The target was the ATP-dependent Clp protease adaptor protein ClpS.

Target sequence: MNFVVYVLESFFAMAPEVAQRIMLEIHNKGEGICGVFSKQIAETKVTCVNDFSKENQHPLICTMQKE

Starting minibinder sequence: MKEKFEIIIFPKKALPKIVLRIAKKAKKKKIKIEIIKQKEGKYALRISFEDQVYIYRGLSKEELEEIKKNFNKYLKIFPKLFKVEEKEKQ

All structures and binding outcomes described here were computed, and none was measured experimentally.

## Candidate 1: K4R

Predicted affinity following K4R was maintained relative to the starting design. In a binder loop, K4 had rested against target V36 and formed a backbone hydrogen bond with target E67. Arginine preserved the positive charge, but its contacts could not be modelled reliably. The edit was not kept.

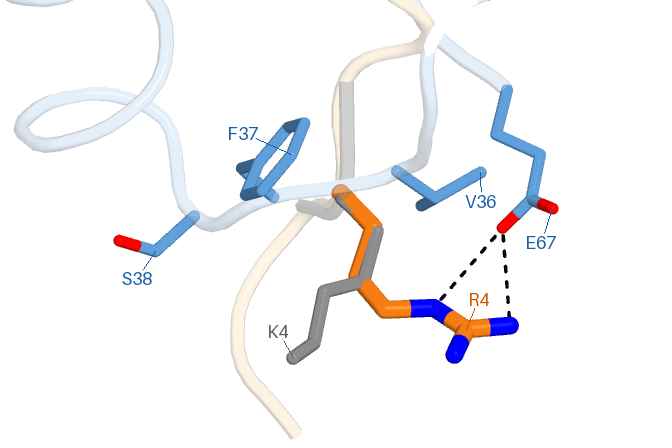
K4R near target V36 and E67, with the old side chain in gray, the new one in orange and target residues in blue. Dashes in these pictures mark polar contacts in a single prediction; only those that persist from model to model count as bonds in the text.

## Candidate 2: I8M+I9V+K12L

Carrying I8M+I9V+K12L, the binder formed a predicted interaction that matched that of the starting design. In the first strand, M8 traded packing against target E31 and Q65 for T63, while the smaller V9 lost target F12. In the first helix, L12 still met target P59 and I61. All three positions preserved their backbone hydrogen bonds, which may explain the tolerance. The starting design was retained.

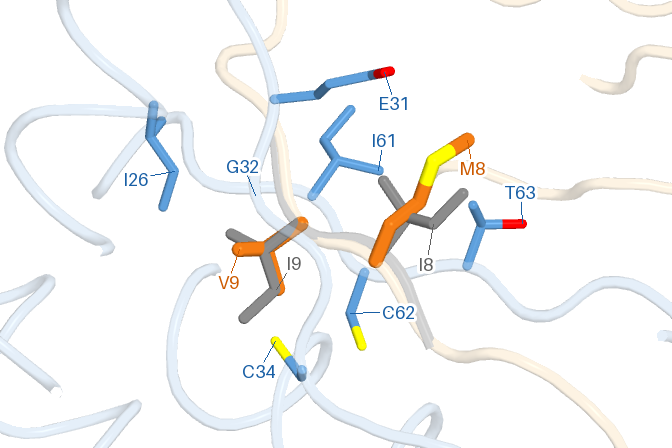
I9V and I8M among target I26, E31, C34 and T63.

## Candidate 3: I7A+I9K

As a variant of the starting design, I7A+I9K was a weaker predicted binder and was dropped. Binder I7 had contacted target F12, F37 and V46, and binder I9 target F12, I26 and L60. No reliable structure emerged, but shrinking one side chain and charging the other plausibly suited this hydrophobic surface poorly.

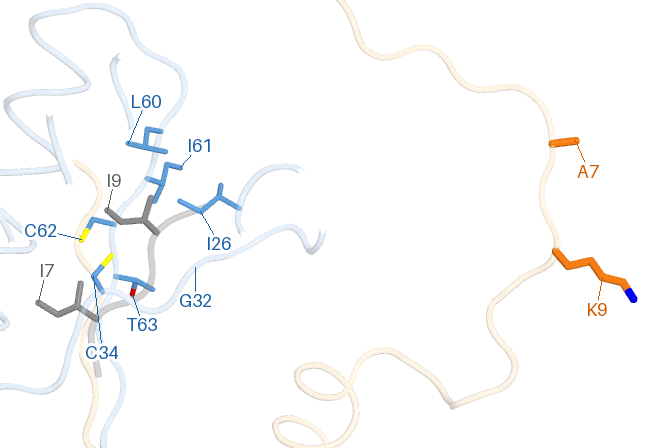
I7A+I9K laid onto the earlier design's pose, near target I26, C34 and L60.

## Candidate 4: I7W+F10T+D51Q

Computed affinity following I7W+F10T+D51Q fell below that of the starting design, which was retained. Binder F10 had lain against target E31, I61 and T63, and binder D51 had formed a salt bridge with target K66. The new contacts were uncertain, so crowding by tryptophan, loss of the F10 ring and loss of charge all remained possible causes.

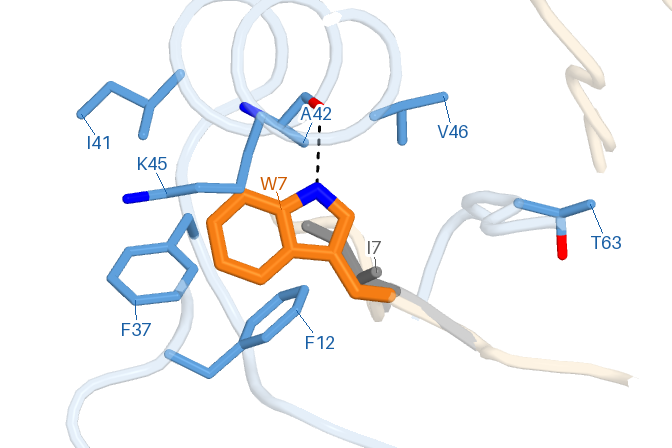
I7W among target F12, F37, A42 and V46.

## Candidate 5: V53T

With V53T, the modelled interaction matched that of the starting design. In the binder's fourth strand, V53 had only grazed target M64, so probably little was at stake when the similarly sized threonine made no persistent contact. The edit was set aside.

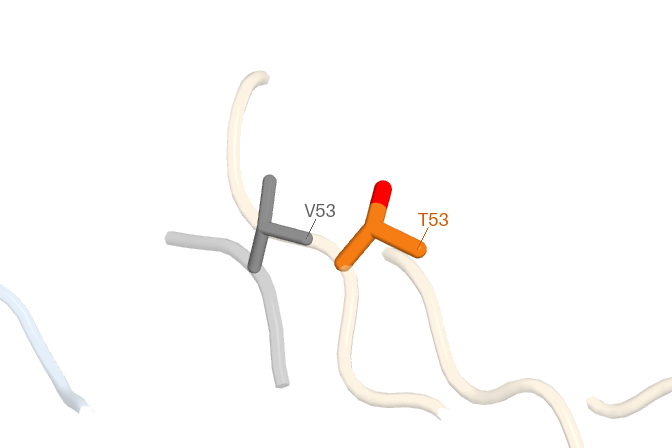
V53T, with no target residue close enough to be drawn.

## Candidate 6: K4W+P11S+K25Y

The K4W+P11S+K25Y variant was predicted to bind more weakly than the starting design and was discarded. It replaced the lysine beside target V36, a first-strand proline at the fringe of target I26, and a helical lysine that skimmed target Q65. Without a dependable structure, the contacts did not explain the loss.

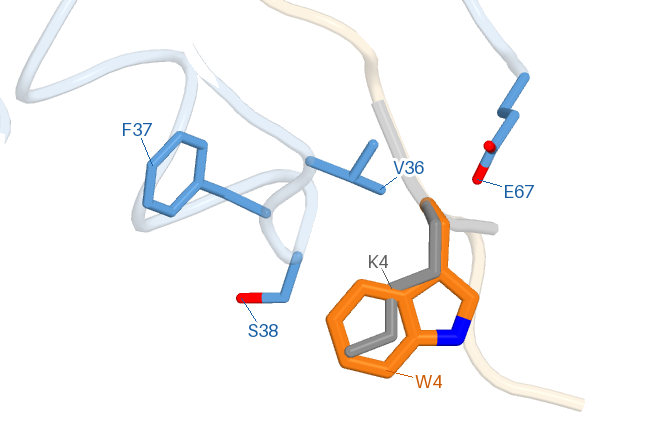
K4W near target V36, F37 and E67.

## Candidate 7: K12S+D51Y

Expected affinity was maintained following K12S+D51Y, and the starting design stayed in place. Binder K12 had touched target P59 and I61, while binder D51 had paired with target K66. The new geometry was uncertain, but tyrosine cannot form that salt bridge, suggesting that it was dispensable.

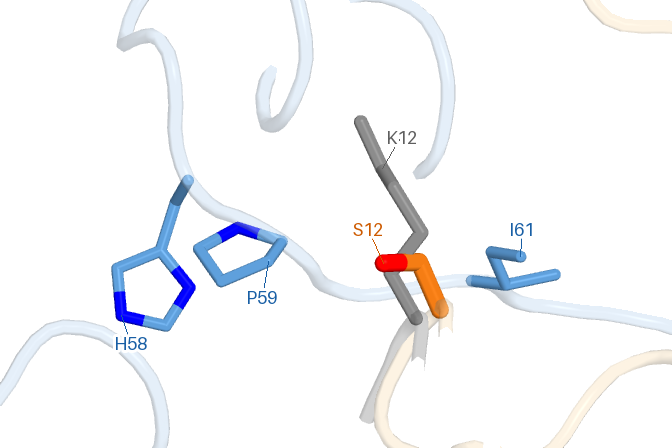
K12S beside target H58, P59 and I61.

## Candidate 8: I9L+I55E

Carrying I9L+I55E, the binder formed a stronger predicted interaction than the starting design did. L9 reached target L8 in place of F12 and kept its other hydrophobic neighbours. Binder I55 had made only marginal contact, whereas E55 lay against target M64 and formed a backbone hydrogen bond with it, despite the like charge of target E43 nearby. Binder V53 gained a backbone bond to target K66 as binder D51 lost its salt bridge.

A better hydrophobic fit or closer pairing of the fourth strand could have been responsible, but neither edit was tested alone. Both were carried forward.

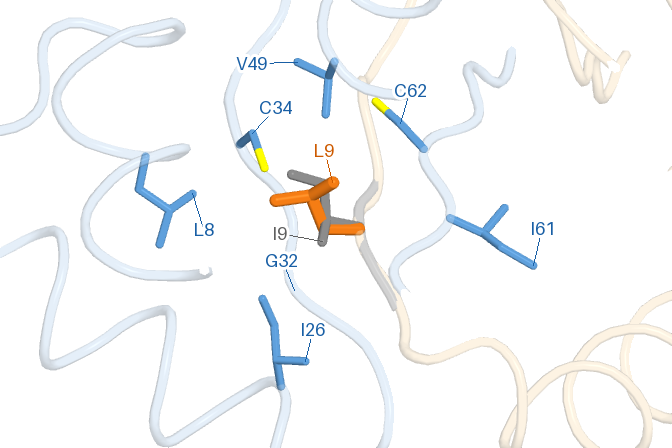
I9L among target L8, I26, C34 and C62.

## Candidate 9: K4S+R21L+K42N

As a variant of the best design so far, K4S+R21L+K42N was a far weaker predicted binder and was rejected. Binder R21, in the first helix, had formed a salt bridge with target E31, and binder K42, in the third strand, another with target D51. Although the variant could not be placed confidently, losing these charge pairs was a plausible cause, as was shortening the side chain beside target V36.

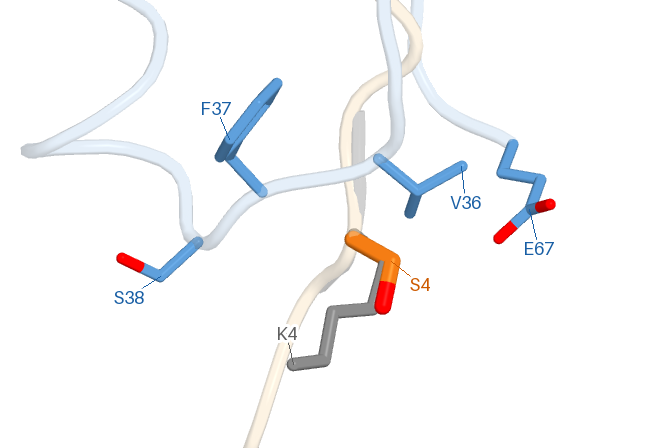
K4S near target V36, S38 and E67.

## Candidate 10: F5H+K12Y

Predicted affinity following F5H+K12Y decreased relative to the best design so far, and neither edit was kept. In the first strand, F5 had nestled among target K39, M64, Q65 and K66. The more polar histidine may have fitted less well, but the new contacts were unresolved, and an effect of tyrosine near target P59 could not be excluded.

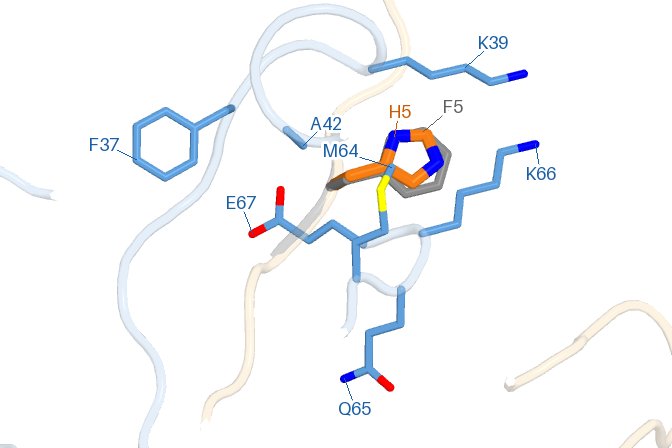
F5H among target K39, M64, Q65 and K66.

## Candidate 11: A14E

With A14E, the computed interaction was far stronger than that of the best design so far. In the first helix, A14 had scarcely reached target G30. The longer glutamate packed against it, and binder P11 gained contact with target I26. This suggested a snugger local fit, although such modest changes did not fully explain the size of the gain. The edit was carried forward.

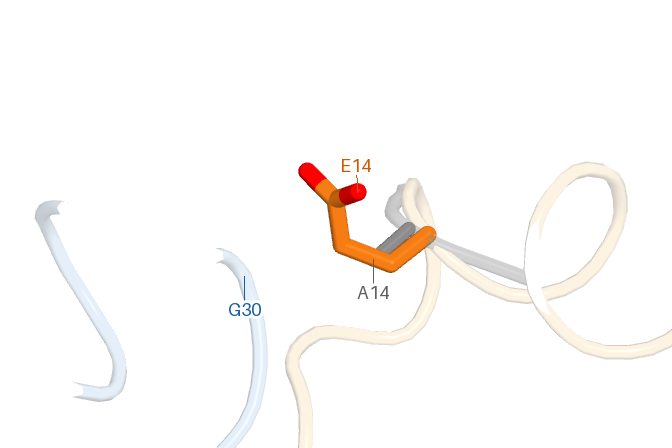
A14E beside target G30.

## Candidate 12: Y56F

The Y56F variant was a stronger predicted binder than the best design so far and replaced it. This fourth-strand ring lay against target T63 both before and after the edit. Removing the hydroxyl may have lowered the cost of excluding water, but the contacts themselves offered no explanation.

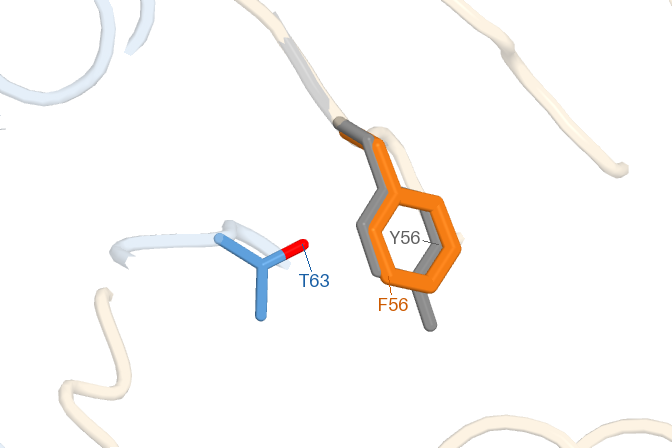
Y56F beside target T63.

## Candidate 13: I7V+I8S+K17R

Modelled affinity following I7V+I8S+K17R stayed level with that of the best design so far. Binder V7 lost packing against target C34 and K45, and S8 against target E31 and Q65, although their backbone bonds persisted. In the first helix, R17 gained a salt bridge with target E31 and a hydrogen bond to the backbone of target G30. Gains and losses may have cancelled, and the edits were not adopted.

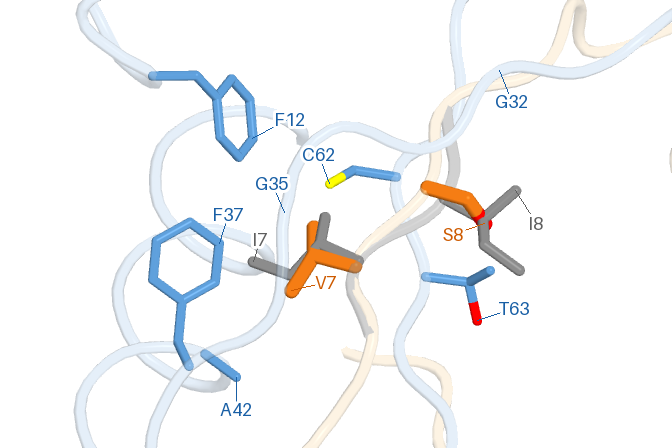
I7V and I8S near target F12, F37, A42 and T63.

## Candidate 14: F5H+I18N

Carrying F5H+I18N, the binder formed a far weaker predicted interaction than the best design so far, which was retained. Helical I18 had only brushed target E31, and the variant yielded no trustworthy structure. A second loss involving F5H pointed to the value of phenylalanine beside target M64, although asparagine might also have disturbed the binder's helix.

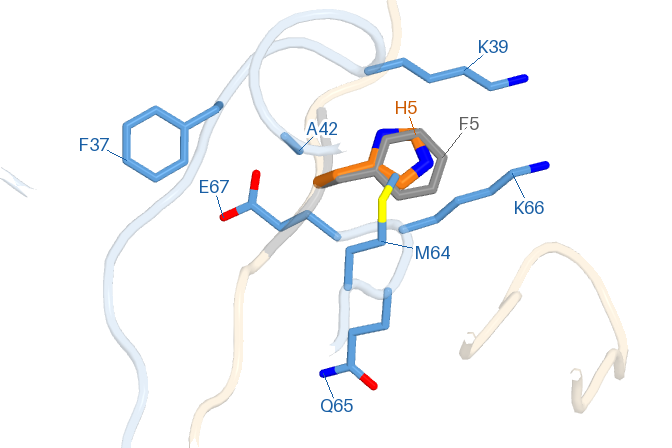
F5H near target F37, K39 and M64.

## Candidate 15: I7F+R57H+Q90N

As a variant of the best design so far, I7F+R57H+Q90N was a far weaker predicted binder and was dropped. Binder F7 reached target V49 and C62 but left A42. In the fourth strand, H57 gained target M64 but lacked arginine's hydrogen bond to target T47, while binder R46 lost its salt bridge with target E43. Binder position 90 made no lasting contact in either form. Excess bulk at position 7 or the lost polar contacts could have accounted for the decline.

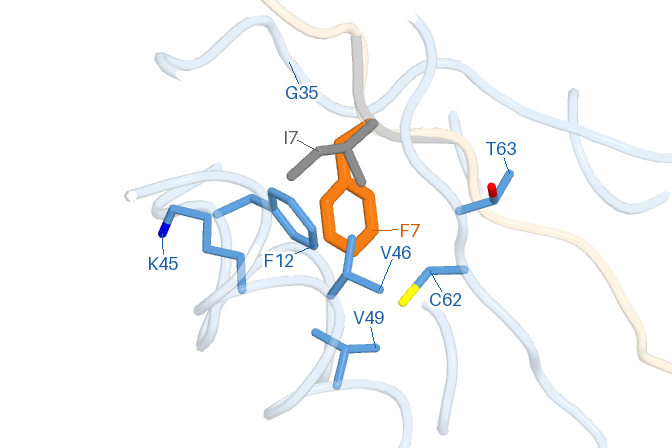
I7F among target F12, V46, V49 and C62.

## Candidate 16: I7V+V53E+I67L

Predicted affinity following I7V+V53E+I67L increased over that of the best design so far. Binder V7 again gave up packing against target C34 and K45 but kept F12, F37, A42 and V46. E53 added a salt bridge with target K39 while retaining its backbone bond to target K66. Position 67, in the binder's second helix, made no stable target contact before or after. The new charge pair was a plausible source of the gain, though it was not isolated. All three edits were kept.

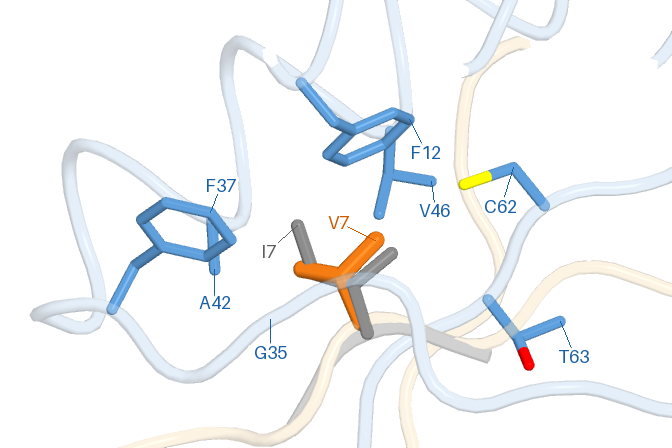
I7V among target F12, F37, A42 and V46.

## The resulting design

Candidate 16 was the best design overall. It carried I7V+I9L+A14E+V53E+I55E+Y56F+I67L and was predicted to bind far more strongly than the starting design, through a confidently modelled interface.

Final sequence: MKEKFEVILFPKKELPKIVLRIAKKAKKKKIKIEIIKQKEGKYALRISFEDQEYEFRGLSKEELEELKKNFNKYLKIFPKLFKVEEKEKQ

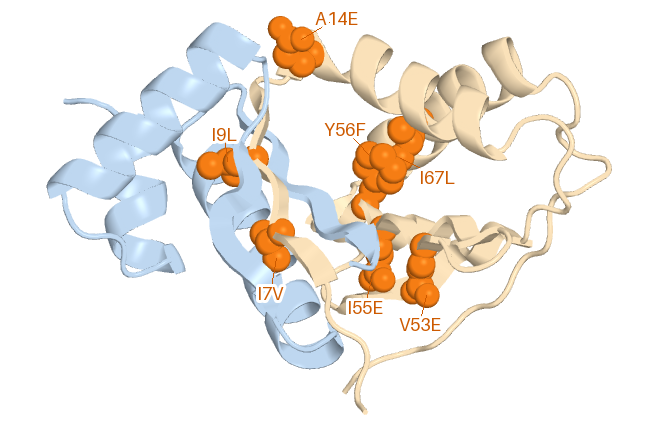
The final complex, with the target in pale blue, the binder in pale orange and side chains that differ from the start as orange spheres.

The predictions favored a binder that paired with the target's backbone through two strands, around binder positions 5–10 and 53–55. Medium-sized aliphatic side chains suited the hydrophobic surface around target F12, I26 and F37: isoleucine or valine at binder position 7, and leucine at 9, where isoleucine and valine were also accommodated. Phenylalanine was retained at binder positions 5 and 10. The clearest single-edit gains came from glutamate at 14, beside target G30, and phenylalanine at 56, beside target T63.

Around this core, the favored design offered complementary charges, with binder R21 facing target E31, binder K42 facing target D51, binder R46 and R57 facing target E43, and binder E53 facing target K39. The predictions disfavored candidates with alanine or an aromatic residue at binder position 7, lysine at 9, histidine at 5 or threonine at 10, and those that removed the basic side chains at 4, 21, 42 or 57. Each of these cautions rested on combined edits, so the individual contributions remained uncertain.